Interviewer: The nanobody covers a surface loop and the neighbouring helices of its target, an OmpR/PhoB-type domain-containing protein from Bacillales.

The target sequence is: MYLDKDCYLDVSQEVLVKRGLRIHFSRIQFRILERLAQDICRPVSSEEIIAYAWGPHSLVSKDELYVYINRIRNRLEDNPKKPKYLLSVRGYGYILFQRVKDTDLLKKH

The starting nanobody is: QLQLVESGGGLVQAGGSMRLSCAASRNIIDFILGWHRQAPGKQRELVAKIFLDGTSYADSVKGRFTISRDNTKNTVYLQMNSLKVEDTAVYYCAANDLDTARLYWGQGTQVTVSS

This is the structural model for those sequences.
Amino acid sequence: MYLDKDCYLDVSQEVLVKRGLRIHFSRIQFRILERLAQDICRPVSSEEIIAYAWGPHSLVSKDELYVYINRIRNRLEDNPKKPKYLLSVRGYGYILFQRVKDTDLLKKH
Amino acid sequence: QLQLVESGGGLVQAGGSMRLSCAASRNIIDFILGWHRQAPGKQRELVAKIFLDGTSYADSVKGRFTISRDNTKNTVYLQMNSLKVEDTAVYYCAANDLDTARLYWGQGTQVTVSS
Repeated sequence: MYLDKDCYLDVSQEVLVKRGLRIHFSRIQFRILERLAQDICRPVSSEEIIAYAWGPHSLVSKDELYVYINRIRNRLEDNPKKPKYLLSVRGYGYILFQRVKDTDLLKKH
Repeated sequence: QLQLVESGGGLVQAGGSMRLSCAASRNIIDFILGWHRQAPGKQRELVAKIFLDGTSYADSVKGRFTISRDNTKNTVYLQMNSLKVEDTAVYYCAANDLDTARLYWGQGTQVTVSS
């Protein structure tokens, strides 16, 4: 899945390919990204993300999810303080934003 | 594996105070640590939890109970003040490993508040 022309999320290998460099995520960090990618460009609630990543009976809440979102941003974003892919939806959850769709990349040639 | 052992429970009069301890068998820095309780005939409920510097409490105990931890001793505490008969329960320590999603429980310690 392409997030941008030079930013590709490989679900099967649990890696980000960014400007040709392979960046690994932890299993839990990748499950968070995977859930967001299932509804790419649409907000996902914190509760849904938590249940997908940690299961329905964990001690995790929005505060712990926030820590993990920041860890993901540090690997994903060019500037974690000004994210362009992994955005907060105040009072609700998070969105993974796609700047270029896979079909648009394939049709470019 | 992680083992959790609670201590400090017992009998106390209403209005009194008590401190529970939970010793962990290894480092717990990156865990969510929590105290739960189960009164007779009720479901187990979260009382308090701590992760890094953040804490949260059930409404029924807010202002009366305090969770804290000592990472050098691998121990989490529950300070219980202004105890009520309704606080009577078995209290369980819990630890949630955020990197593996695993959740660990202690054996529980009985707290009985008499009027």

How do they meet?

Designer: The structures and outcomes I describe are computed predictions, plausible but untested by experiment. Numbering is sequential along each chain, with no antibody scheme. The target's loop presents L59, V60 and S61, and its helices present W54, E64, V67 and Y68. All three of the nanobody's binding loops, CDR1 to CDR3, touch this patch. Each mutation is made on the best design so far, the baseline.

Interviewer: What's the binding outcome of N96A?

Designer: A large predicted reduction. N96, in CDR3, rests against target L59 and hydrogen-bonds to its backbone. Alanine's side chain cannot make that bond, which may be why this design has no reliable pose.

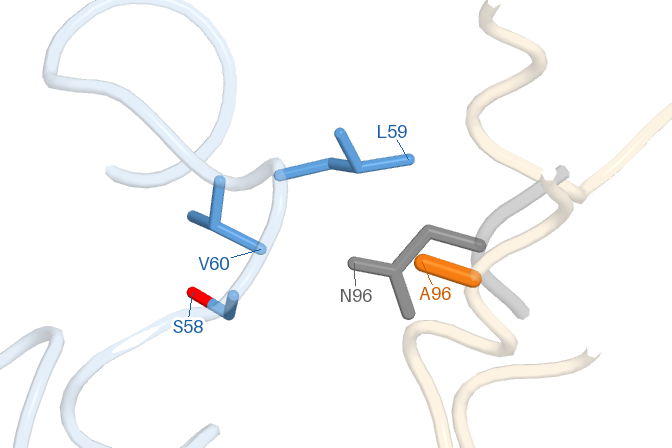
N96A beside target S58, L59 and V60, with the old side chain gray, the new one orange and target residues blue. In every panel, a dashed line is a polar contact in that particular model; the text counts only contacts that most of the models share.

Interviewer: Tell me what N96Y does to affinity.

Designer: It lowers predicted affinity sharply, leaving the binder's placement uncertain. Tyrosine can hydrogen-bond, but its long aromatic side chain probably cannot meet the target's L59 backbone as the compact amide does.

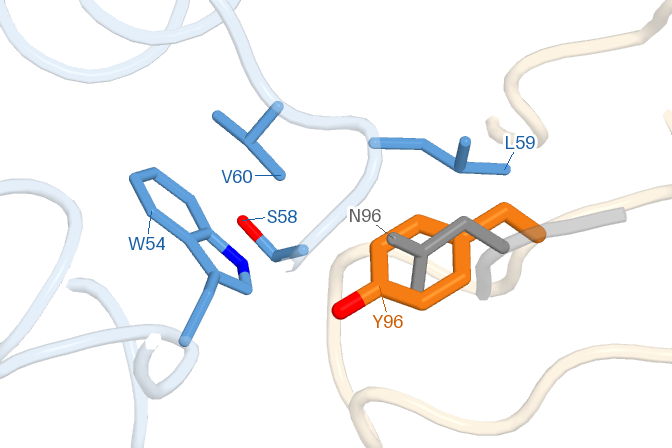
N96Y near target W54, S58, L59 and V60.

Interviewer: Could A101M cost the binder some of its grip?

Designer: Yes, the modelled grip loosens greatly. A101, in CDR3, sits against target W54. Methionine yields no dependable pose, so I can only infer that room beside that ring is limited.

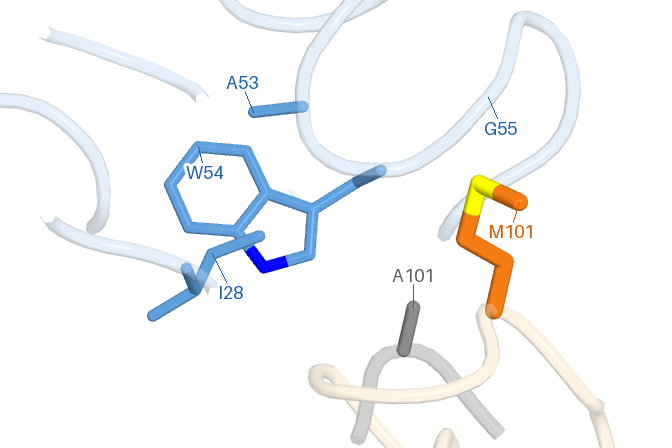
A101M near target I28, A53 and W54.

Interviewer: What verdict would you give N96D?

Designer: Unfavourable; predicted binding falls steeply, with no settled pose. Aspartate is about asparagine's size, but it is charged and lacks the amide's hydrogen-bond donor. Shape alone seems insufficient beside target L59.

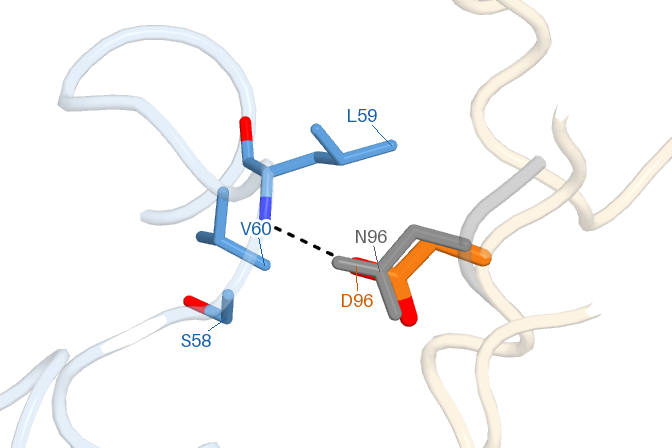
N96D beside target S58, L59 and V60.

Interviewer: Could A101Y give the binder a tighter hold?

Designer: No, a much looser hold is expected, and the binder cannot be placed with confidence. As with methionine, this suggests that the contact with target W54 suits a small side chain.

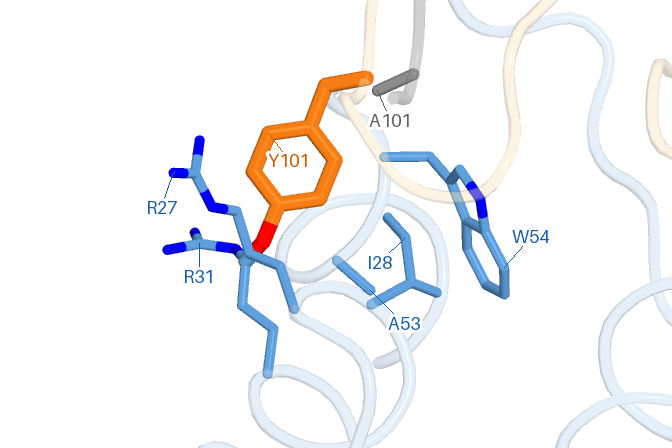
A101Y near target I28, A53 and W54.

Interviewer: What's the outcome of K49H?

Designer: A large reduction in computed binding. K49, in CDR2, hydrogen-bonds to target S61 and the L59 backbone, and forms a salt bridge with target E64. The variant's pose is uncertain, but histidine, shorter and mostly neutral, is unlikely to sustain that network.

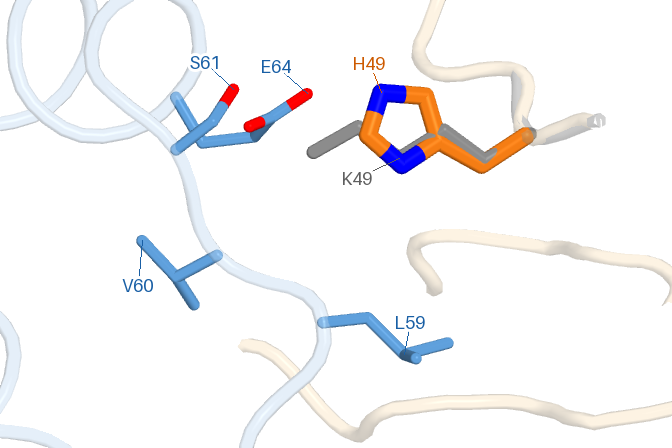
K49H laid onto the earlier design's pose, beside target L59, S61 and E64.

Interviewer: Tell me what I32E does to affinity.

Designer: It lowers predicted affinity greatly. I32, in CDR1, nestles against target L59, V60 and E64. No trustworthy pose emerges with glutamate, which would plausibly put a negative charge beside both hydrophobic residues and another acid.

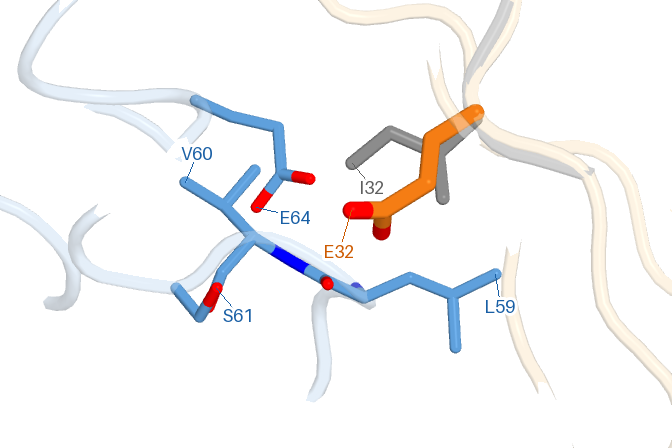
I32E laid onto the earlier design's pose, beside target L59, V60 and E64.

Interviewer: Could F51L cost some grip?

Designer: Yes, the predicted grip is far looser, with no clear pose. The ring of F51, in CDR2, lies against target E64 and V67. Leucine is also hydrophobic, but perhaps lacks the broad, flat face to cover that stretch of helix.

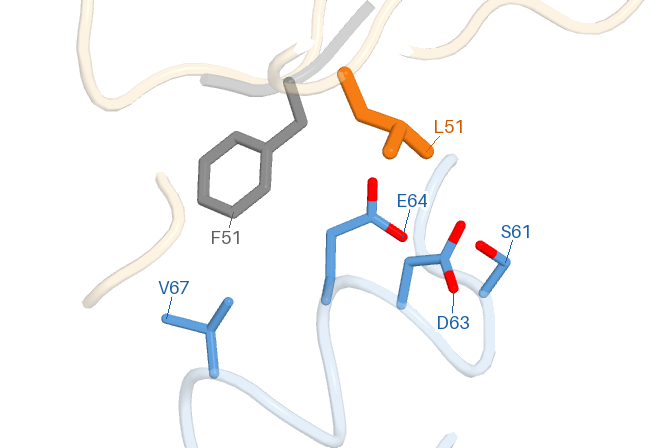
F51L beside target D63, E64 and V67.

Interviewer: Your verdict on D99Y?

Designer: Unfavourable; modelled binding drops a long way. D99, in CDR3, hydrogen-bonds to target Y68. Replacing a small carboxylate with a bulky ring may break that link, though the pose is too uncertain to tell.

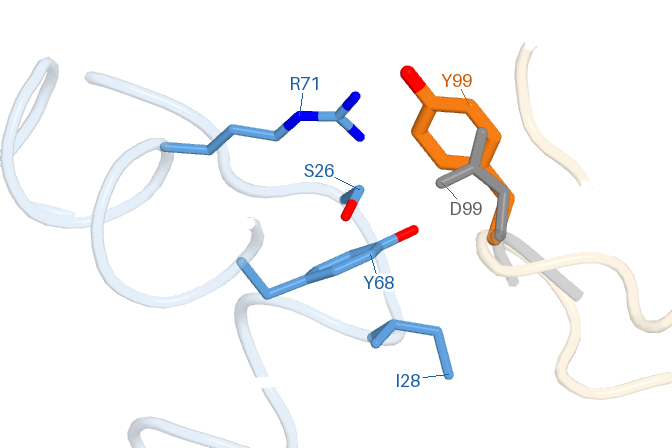
D99Y near target I28, Y68 and R71.

Interviewer: Could I32L give a tighter hold?

Designer: Yes, a tighter hold is predicted, and this becomes the baseline. Leucine touches target L59, V60 and E64, just as isoleucine does. Elsewhere, binder W105 gains contact with target L59, while binder K49 loses its bond to that residue's backbone. The different branching may fit better, but these contacts don't clearly explain the gain.

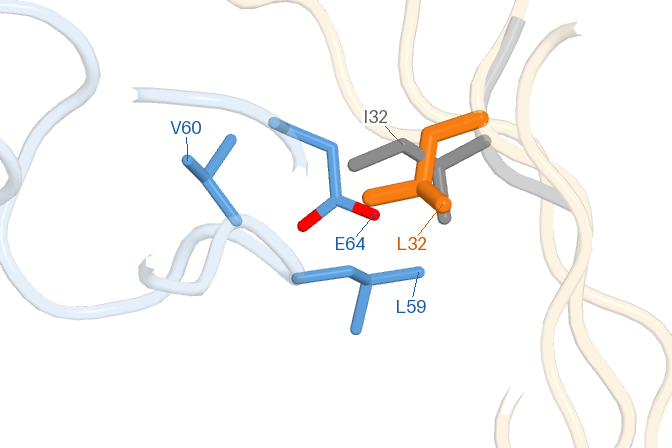
I32L beside target L59, V60 and E64.

Interviewer: What's the binding outcome of F51K?

Designer: A large predicted reduction. Lysine forms a salt bridge with target D63, and binder K49 regains its backbone bond. But the ring's packing against target E64 and V67 goes, binder L32 leaves target V60, and binder W105 leaves target L59. The new polar contacts apparently cannot repay the lost packing.

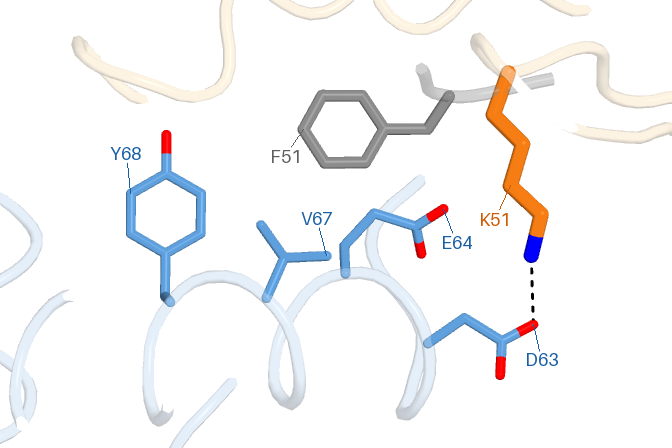
F51K beside target D63, E64 and V67.

Interviewer: Tell me what D99F does to affinity.

Designer: It lowers expected affinity steeply. The hydrogen bond to target Y68 disappears, and phenylalanine merely grazes target S26, R27, I28 and Y68. Binder W105 also loses target L59. Taken with tyrosine, this suggests that a ring is a poor substitute for the acid.

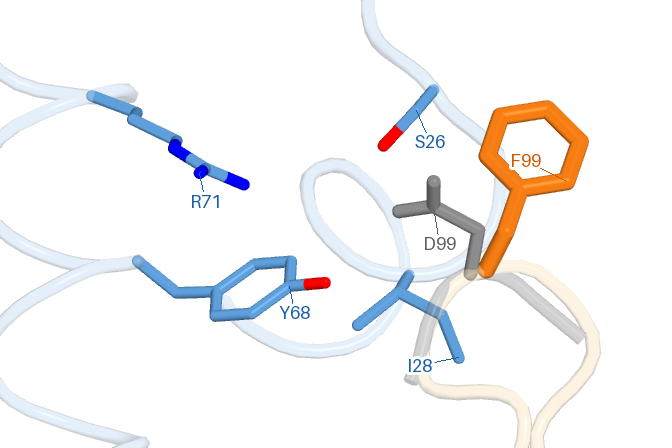
D99F near target S26, I28, Y68 and R71.

Interviewer: Could L98Y cost the binder some grip?

Designer: Yes, a great deal of its predicted grip. In the baseline, CDR3's L98 fits against target V60, E64 and Y68, while its backbone hydrogen-bonds to target W54 and Y68. Tyrosine gives no reliable pose; its bulk might push that backbone out of position.

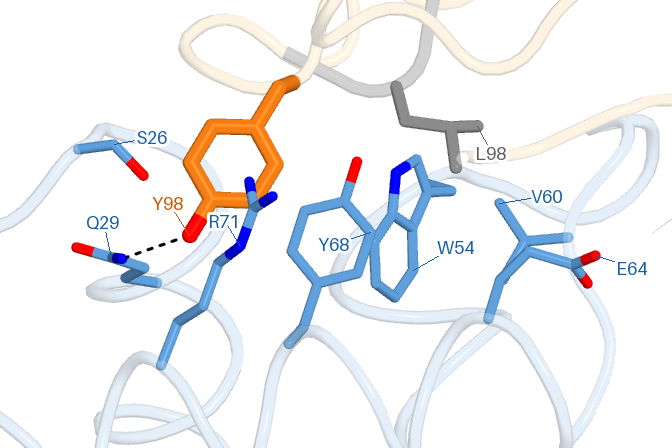
L98Y among target W54, V60, E64 and Y68.

Interviewer: What verdict would you give L98Q?

Designer: Unfavourable; computed binding falls heavily, and the pose is again unresolved. Glutamine is closer to leucine in size but polar, so the site seems to need hydrophobic character as well as fit.

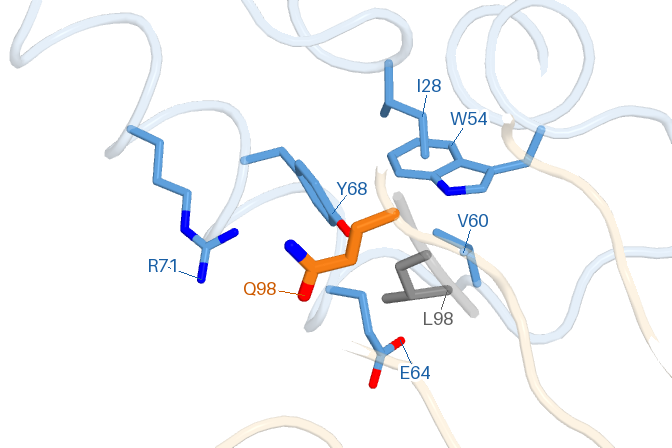
L98Q among target W54, V60, E64 and Y68.

Interviewer: Could L103D give a tighter hold?

Designer: No, the modelled hold is much looser. L103, in CDR3, leans on target L59, whereas aspartate finds no lasting contact. Binder N96 also loses both its packing and its bond with target L59, and binder L98 loses its backbone bond to target Y68. Despite a new salt bridge from binder D30 to target R71, the mutation appears to unsettle CDR3.

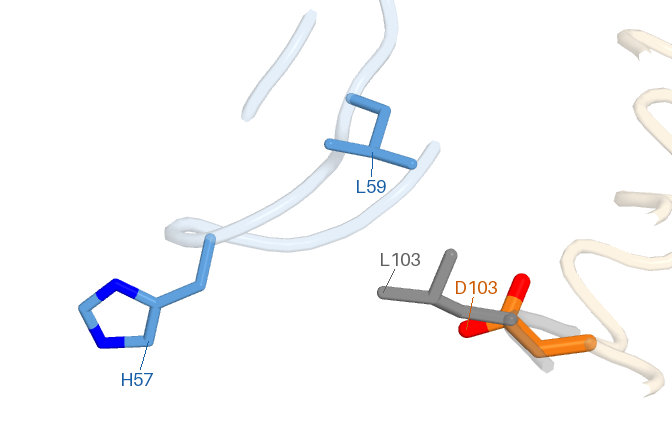
L103D near target H57 and L59.

Interviewer: What's the outcome of D99E?

Designer: A predicted improvement, so it joins I32L in the baseline. Glutamate keeps the hydrogen bond to target Y68, adds packing against that residue and forms a salt bridge with target R71. Its extra methylene probably gives the same charge the reach that aspartate lacks.

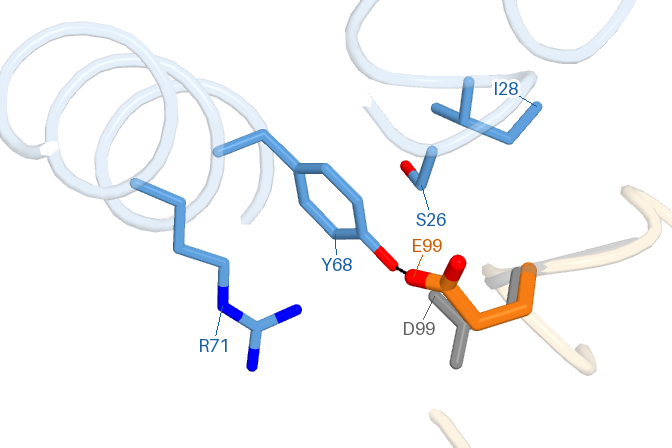
D99E near target I28, Y68 and R71.

Interviewer: Tell me what L32T does to affinity.

Designer: It raises predicted affinity, and threonine replaces leucine in the baseline. It gives up target V60 but still touches target L59 and E64, and now hydrogen-bonds to E64. Binder K49 recovers its bond to the target's L59 backbone, binder F51 gains target D63, and binder N96 gains target S58, although binder H36 loses target L59. A small hydroxyl-bearing residue may suit the nearby acid and let its neighbours settle closer.

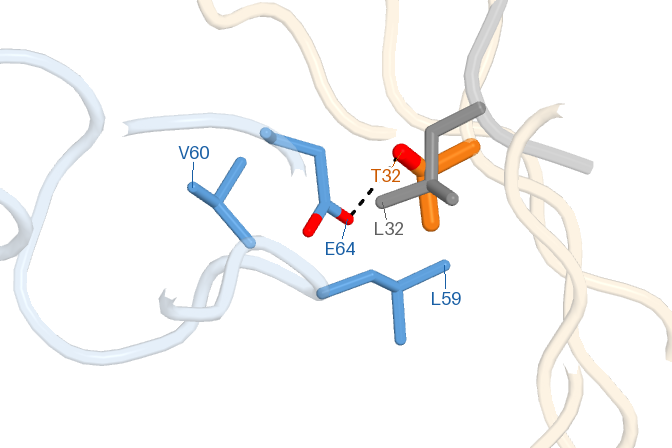
L32T beside target L59, V60 and E64.

Interviewer: Could L52Y cost some grip?

Designer: No, the predicted grip stays about the same, and the baseline keeps leucine. L52, in CDR2, only brushes target V67, and tyrosine only brushes target R71. The position seems too peripheral for this swap to matter.

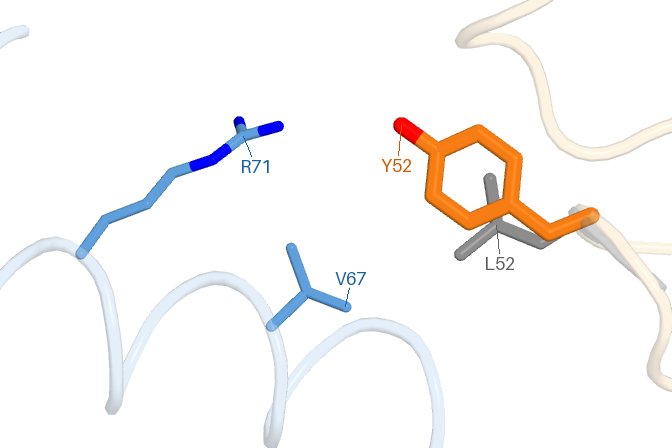
L52Y near target V67 and R71.

Interviewer: What verdict would you give T32W?

Designer: Unfavourable; expected binding drops sharply, with no convincing pose. Tryptophan removes the hydroxyl beside target E64 and is probably too large for a space that accepts isoleucine, leucine or threonine.

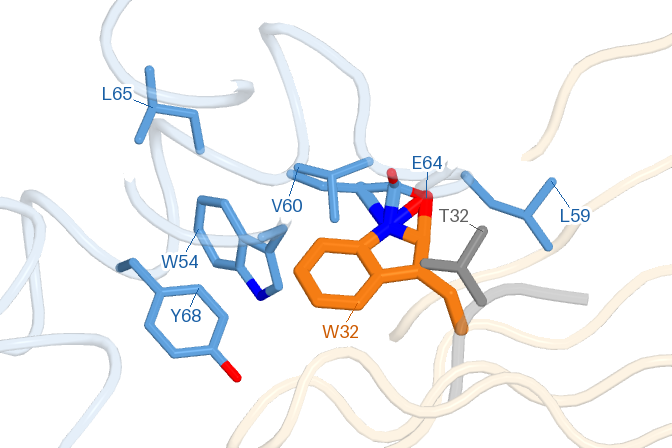
T32W among target W54, L59, V60 and E64.

Interviewer: Which design is best overall?

Designer: The one carrying I32T/D99E, with the threonine reached by way of leucine. Its predicted binding is far better than the starting design's, and its interface is modelled with confidence.

Its sequence is: QLQLVESGGGLVQAGGSMRLSCAASRNIIDFTLGWHRQAPGKQRELVAKIFLDGTSYADSVKGRFTISRDNTKNTVYLQMNSLKVEDTAVYYCAANDLETARLYWGQGTQVTVSS

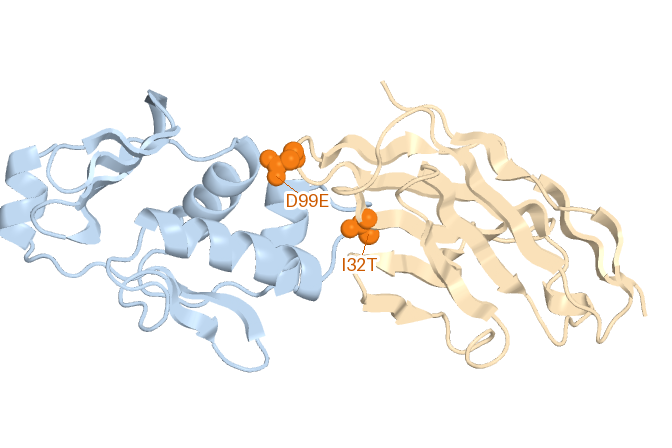
The final complex, with the target pale blue, the binder pale orange and the I32T/D99E side chains as orange spheres.

Interviewer: So what does this target want from a binder?

Designer: The predictions favour close packing around target L59 and polar partners for target E64. On the binder, that means an amide at N96 to meet the loop's backbone, a hydrophobic L103, a long, positive K49 and a compact residue at position 32, where threonine does best among those tried.

Against the helices, they favour the binder's aromatic F51, aliphatic L98 and small A101, plus E99, an acid long enough to engage both target Y68 and R71.

They disfavour bulky residues at binder positions 32, 96, 98 and 101, acids at 32, 96 and 103, and rings at 99. They also argue against trading established packing for a new salt bridge, as happens at binder positions 51 and 103.